Changes to a minibinder against a zinc ribbon domain-containing protein

Target, a zinc ribbon domain-containing protein: MIHIKETEIIPLLKEAQTEYSQKITEGDPKDVEMAERIEEALTQAMDIVYDYQSMADEHKRMVEKYETEAPVIKRGMDFYCCPACGKRTSRNHTHCHWCGKKLGW

Starting minibinder, 70 residues in three helices: PSLAEIARALRRYFPRMFRNPDYRYMFAMHRAKKARRLGLSEEAAAETVRSSLREAEDLVDFLEAAERLQ

A model of the two together, with the target as the first chain:
Amino acid sequence: MIHIKETEIIPLLKEAQTEYSQKITEGDPKDVEMAERIEEALTQAMDIVYDYQSMADEHKRMVEKYETEAPVIKRGMDFYCCPACGKRTSRNHTHCHWCGKKLGW
Amino acid sequence: PSLAEIARALRRYFPRMFRNPDYRYMFAMHRAKKARRLGLSEEAAAETVRSSLREAEDLVDFLEAAERLQ
């Protein structure tokens, strides 16, 4: 049984998609309709994997924003702003109430 | 690689990717956000959220069956 990591499944799908794309343009005419359906299914499978990876990357960035401190920006006497979104913050908050960035006081 | 090998790989990966219910929700919302960016209607985006896991299962079933039909 072959172990395939999540990041390795895309090359496998792309290889198969290319094969079926060639069958659509260069293959036996009687097979074109099925080759088109298979190529589309492979494309949809890749889209699902890509969308999951994109979601996971976005989630990682959001977790880093919430958990990694950055110092507030002082813009005047008792006037501090969030280093991530720029909006005014409150000393009572560990996190920006606008964007969720963890604040370093 | 054969379609059967691909279907087996996807049957392993899709359930693992969606085992965590929070990730299932975040994935569905991510796909809805993508649909809205591409100009699809709110109804189409909502349907994408409702059907995402069923769609993945249907794709694997189709690829497996297509191998037998060739």

The site was mostly helical. Binder helix 1 lay against target Ile9, Ile38 and Ile48, and helix 3 covered target Ala41, Leu42 and Ala45. Helix 2 ran along a more polar stretch, including target Asp51, Tyr52, Ser54 and Met55. Nothing was measured in a lab: the structures were predicted, and each effect was judged by how a model rated the interface.

The first mutant combined P1E, F27V and A56Y, and was predicted to bind far more weakly than the start. Binder Pro1 had rested on target Leu12 and Glu15, binder Phe27 on target Asp51 and Tyr52, and binder Ala56 had grazed target Ile48. The model could not place the mutant reliably, and no single change could be blamed. The start remained the running best.

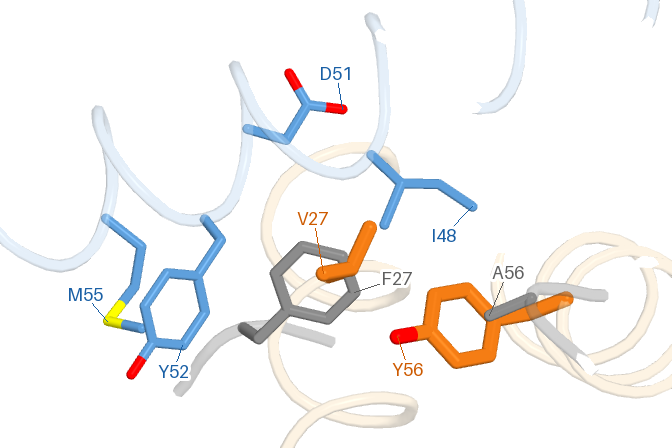
F27V and A56Y laid onto the earlier pose near target Ile48, Asp51 and Tyr52, with old side chains gray, new ones orange and target residues blue. Dashes in these pictures mark polar contacts in a single prediction; the text follows the consensus of the predictions, so the two can differ.

R16E was computed to be unfavorable. Binder Arg16 had no steady partner, whereas Glu16 hydrogen-bonded to target Tyr52. Packing shifted elsewhere, with gains as well as losses: binder Phe27 left target Tyr52, and binder Leu59 traded target Ala41 for Ile48. The rearrangement may have cost more than the hydrogen bond returned.

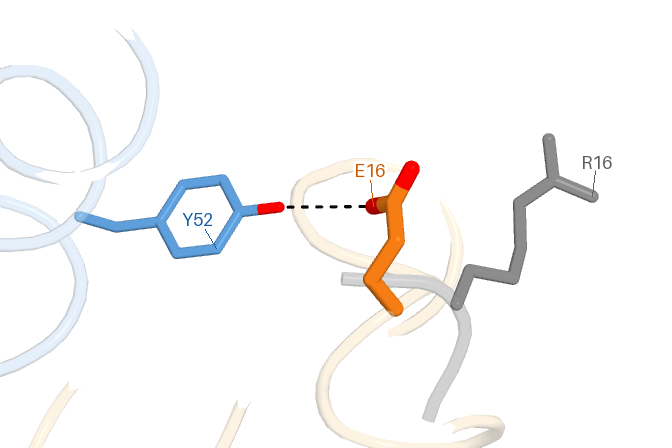
R16E beside target Tyr52, with the old binder laid onto the new pose.

With H30Y, predicted binding was about the same, and the change was not kept. Binder Tyr30 lay against target Asp51, Ser54 and Met55 as histidine had, but lacked the hydrogen bond to Ser54. Either that bond mattered little or the larger ring made up for it.

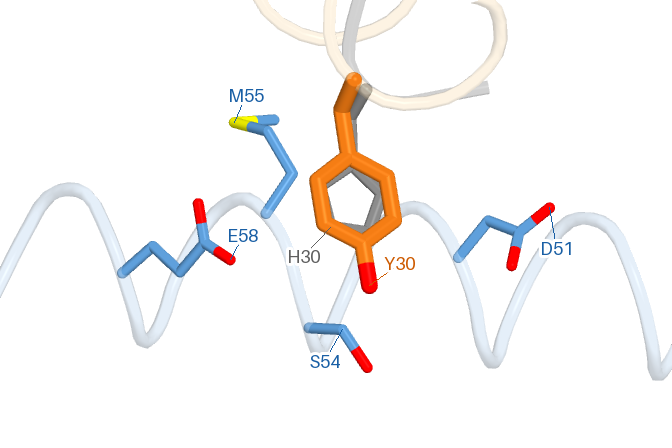
H30Y among target Asp51, Ser54, Met55 and Glu58.

L63F was predicted to boost binding and became the running best. On binder helix 3, Phe63 met the same target residues as leucine, Ala41 and Leu42, so the ring perhaps filled that hydrophobic patch more fully. Elsewhere, binder Pro1 reached target Ala16, and binder Gln70 stopped packing against target Tyr20.

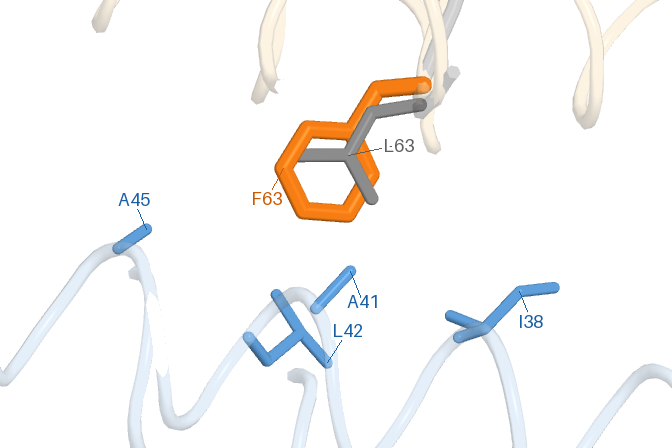
L63F beside target Ile38, Ala41, Leu42 and Ala45.

Adding Y13T, P15D and H30F gave a mutant predicted to bind more tightly, and all three were carried into the running best. Binder Tyr13 had covered target Glu6, Ile9 and Val49, while threonine only brushed target Ile4 and Ile9. Binder position 15 had no steady contact before or after. Binder Phe30 gave up the hydrogen bond to target Ser54 but spread across target Asp51, Ser54, Met55 and Glu58, and binder Leu10 gained target Leu13 and Ala45. The broader ring contact or a closer seating of helix 1 could explain the gain, but the changes were not separated.

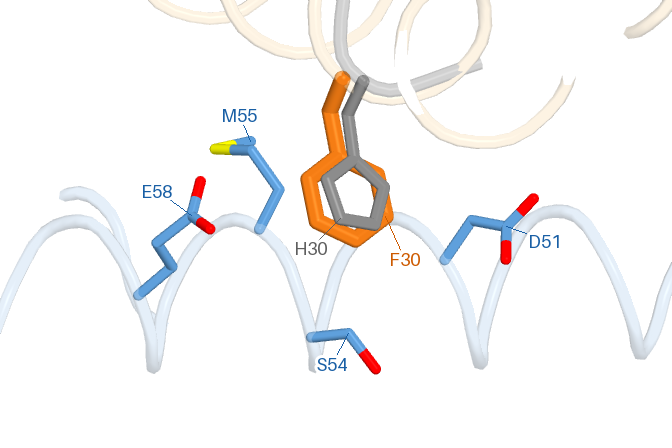
H30F among target Asp51, Ser54, Met55 and Glu58.

F18Y, M26F and Q70K together were predicted to diminish binding. Binder Phe18 had leaned on target Ile48 and Tyr52, but tyrosine scarcely reached Ile48. Binder Phe26 kept target Met55 and His59 while losing Ile2, and binder Lys70 lacked glutamine's hydrogen bond to target Tyr20. Binder Tyr23 also let go of target Met1 and Ile2. Any of these losses could have contributed.

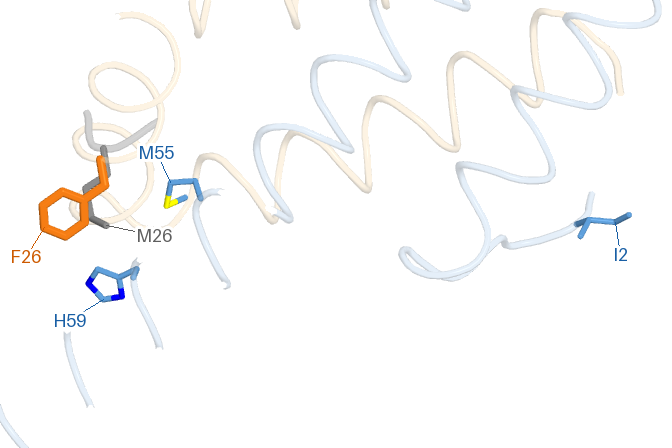
M26F near target Ile2, Met55 and His59.

L3M left predicted binding essentially unchanged and was not carried forward. At the start of binder helix 1, methionine touched target Tyr20 and Ile38 just as leucine had, although binder Phe18 lost target Ile48. The spot appeared to accept either of these similarly sized hydrophobic side chains.

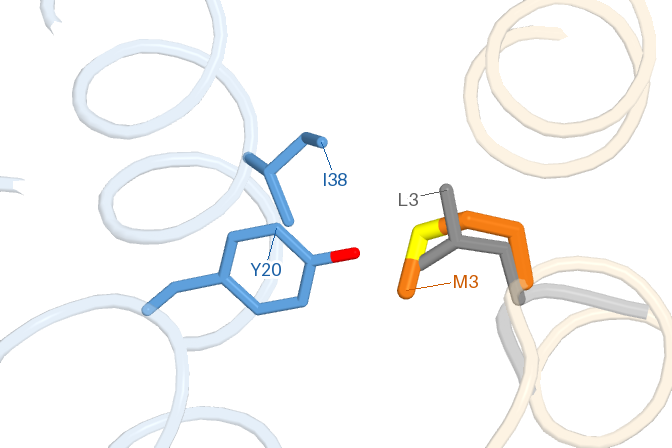
L3M beside target Tyr20 and Ile38.

The mutant with R16H, E55T and L59F was less likely to bind than the running best, by the model. Binder His16 lost arginine's faint contact with target Ile4 and Lys5, and binder Thr55 no longer reached target Ile48. Binder Phe59 stayed on target Gln44 and Ala45 but exchanged Ala41 for Ile48. Helix 3 may have fitted less well, though the backbone hydrogen bond from target Ile2 to binder Tyr23 also disappeared.

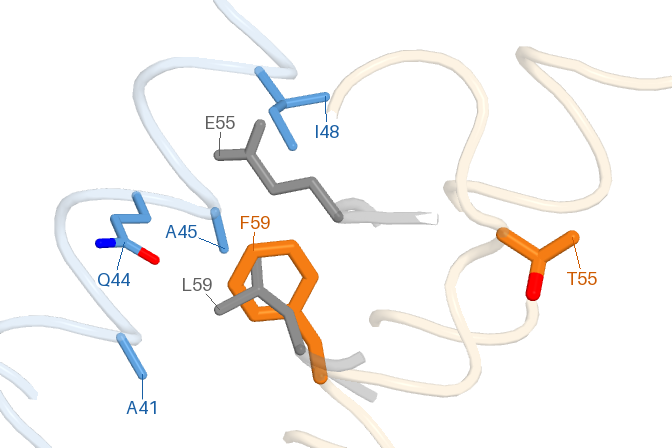
L59F and E55T near target Ala41, Gln44, Ala45 and Ile48.

Predicted binding was weaker with F27I. In binder helix 2, Phe27 had spanned target Ile48, Asp51 and Tyr52, whereas isoleucine touched only target Met55. Binder Tyr23 moved from target Ile2 toward Tyr52 and Met55. A shorter, branched side chain probably could not replace the reach and flat face of the ring.

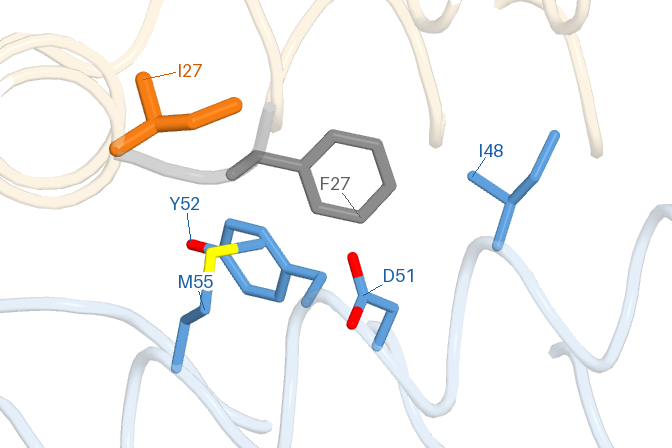
F27I among target Ile48, Asp51, Tyr52 and Met55.

L10R, F27I and L69I in combination were computed to be highly unfavorable, leaving no trustworthy pose. Binder Leu10 had sat among target Ile9, Leu13 and Ala45, while binder Leu69 only skimmed target Met34. The drop exceeded that from F27I alone, and putting a charge in the hydrophobic surroundings of Leu10 seemed the likelier additional cause.

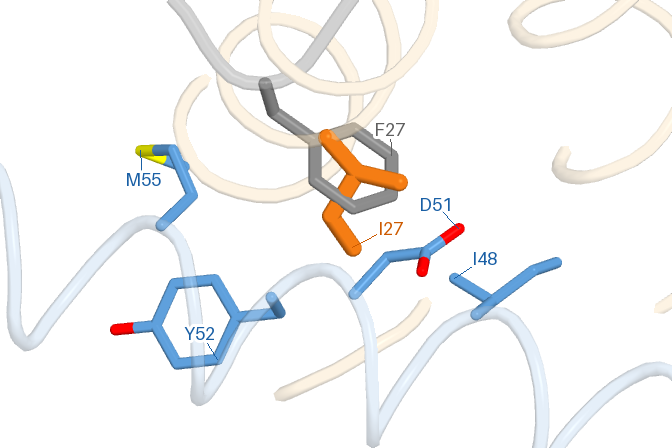
F27I in the combined mutant, with target Ile48, Asp51, Tyr52 and Met55.

With F18W, R31Y and L59W, predicted binding was much weaker. Binder Arg31 had formed a salt bridge with target Asp51, which tyrosine cannot do. The tryptophans added bulk where binder Phe18 had met target Ile48 and Tyr52 and where binder Leu59 had met target Ala41, Gln44 and Ala45. Lost charge pairing and crowding were both plausible, but the pose was too uncertain to tell.

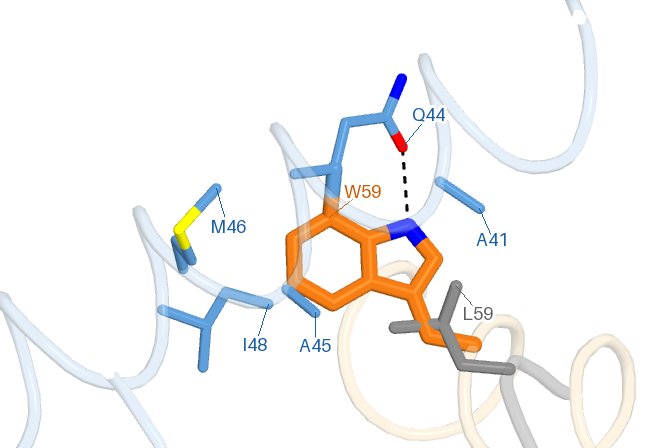
L59W near target Ala41, Gln44, Ala45 and Ile48.

The mutant carrying L3I, F27K and F63L was far less likely to bind, by the model. Binder Ile3 kept target Ile38 but swapped Tyr20 for Leu42. Binder Lys27 made a salt bridge with target Asp51 and touched target Met55, abandoning the ring's contacts with target Ile48 and Tyr52. Binder Leu63 still met target Ala41 and Leu42, but reversed an earlier favorable change. The new salt bridge evidently did not offset the combined losses.

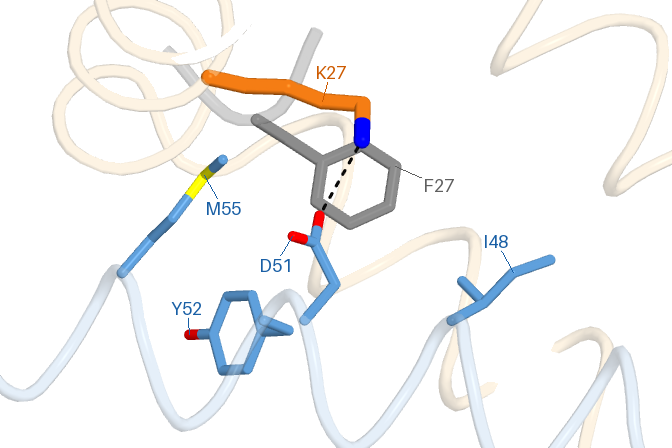
F27K among target Ile48, Asp51, Tyr52 and Met55.

L10R alone was predicted to diminish binding sharply, and the model found no dependable placement for the binder. Leucine had nestled against target Ile9, Leu13 and Ala45, nonpolar side chains that offer nothing to balance a charge. Burying a long, charged arginine there was probably costly, and would have been enough to explain the earlier large drop with L10R.

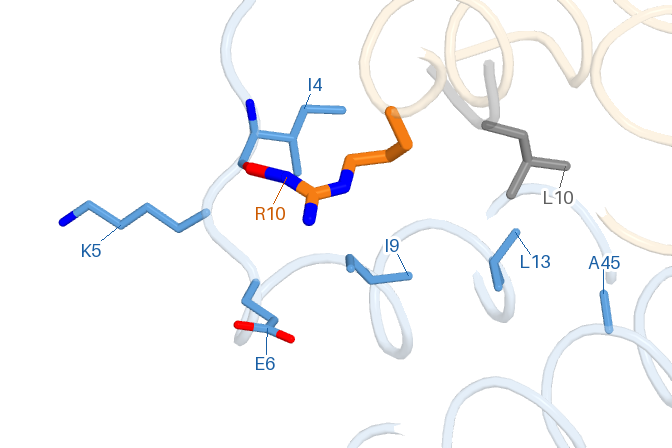
L10R near target Ile9, Leu13 and Ala45.

A9V, F27M and K34R gave a mutant predicted to bind more weakly than the running best. Binder Val9 made fuller contact with target Ile9 and Leu12 than alanine had. However, binder Met27 reached only target Met55, and binder Arg34 did not keep lysine's salt bridge with target Asp51 despite having the same charge. The pattern at position 27 resembled F27I, though its share of the effect was not isolated.

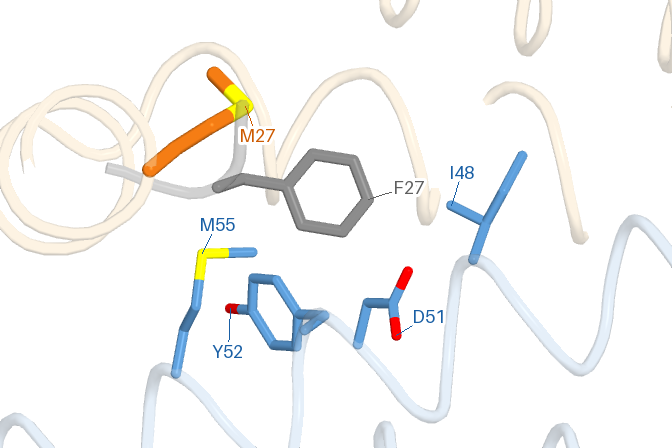
F27M among target Ile48, Asp51, Tyr52 and Met55.

Together, L3F, L10R and F30L were computed to be strongly unfavorable. Binder Leu3 had touched target Tyr20 and Ile38, and binder Phe30 had covered target Asp51, Ser54, Met55 and Glu58, but no reliable pose showed what replaced those contacts. Since L10R had caused a large drop by itself, little could be learned about the other two changes.

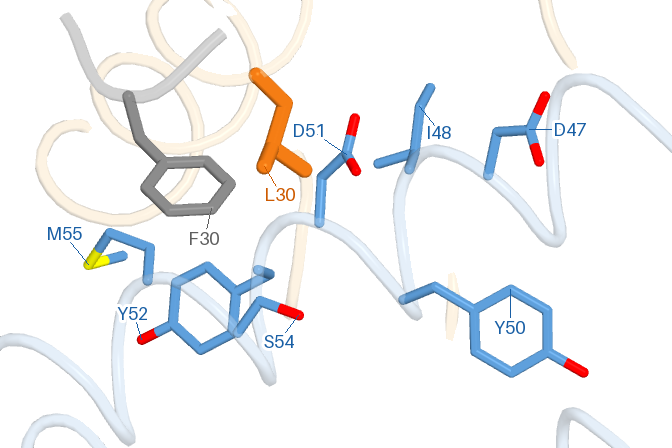
F30L laid onto the earlier pose near target Asp51, Ser54 and Met55.

R16Q made no appreciable difference to predicted binding and was not kept. Binder Arg16 had lightly touched target Ile4 and Lys5. Glutamine hydrogen-bonded to the backbone of target Lys5, while binder Phe18 lost target Ile48. As with R16E, a new hydrogen bond from this peripheral position brought no net gain.

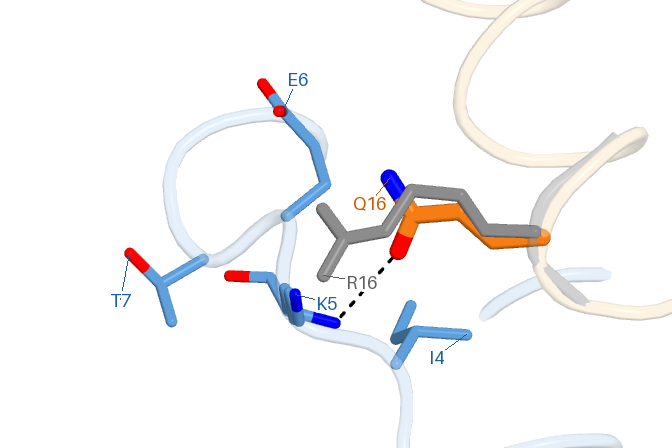
R16Q beside target Ile4, Lys5, Glu6 and Thr7.

The I6F mutant was predicted to bind more weakly. On binder helix 1, Phe6 kept isoleucine's contact with target Leu42 and added target Leu13. Binder Leu10 lost that same Leu13, however, and binder Pro1 lost target Ala16. The larger ring may have displaced useful packing by its neighbors.

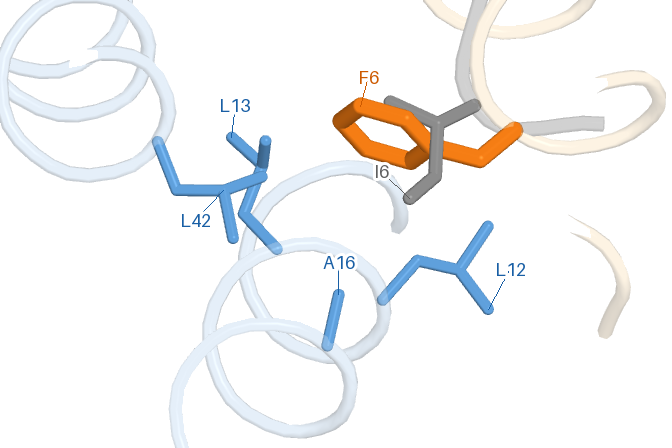
I6F among target Leu12, Leu13, Ala16 and Leu42.

The best design overall carried L63F together with Y13T, P15D and H30F. It was predicted to bind far more tightly than the start, and its interface was modelled with confidence.

Final sequence: PSLAEIARALRRTFDRMFRNPDYRYMFAMFRAKKARRLGLSEEAAAETVRSSLREAEDLVDFFEAAERLQ

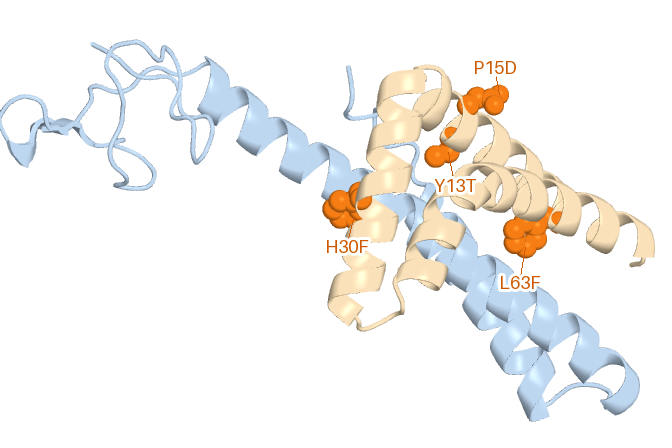
The final complex, with the target pale blue, the binder pale orange and side chains that differ from the start as orange spheres.

For this target, the predictions favored broad hydrophobic packing from all three binder helices. Single changes gave the clearest support to a nonpolar Leu10 against target Ile9, Leu13 and Ala45, an aromatic Phe27 across target Ile48, Asp51 and Tyr52, and Phe63 on target Ala41 and Leu42. They also favored isoleucine over phenylalanine at binder position 6. Binder Phe30 was favored only in company with Thr13 and Asp15. Support for keeping binder Phe18 and Leu59, and the salt bridges from binder Arg31 and Lys34 to target Asp51, likewise came only from combined changes.

The predictions argued against arginine at binder position 10, glutamate at 16 and removal of the ring at 27, while tolerating methionine at 3 and glutamine at 16. They did not reward a new hydrogen bond or salt bridge that came at the expense of established packing.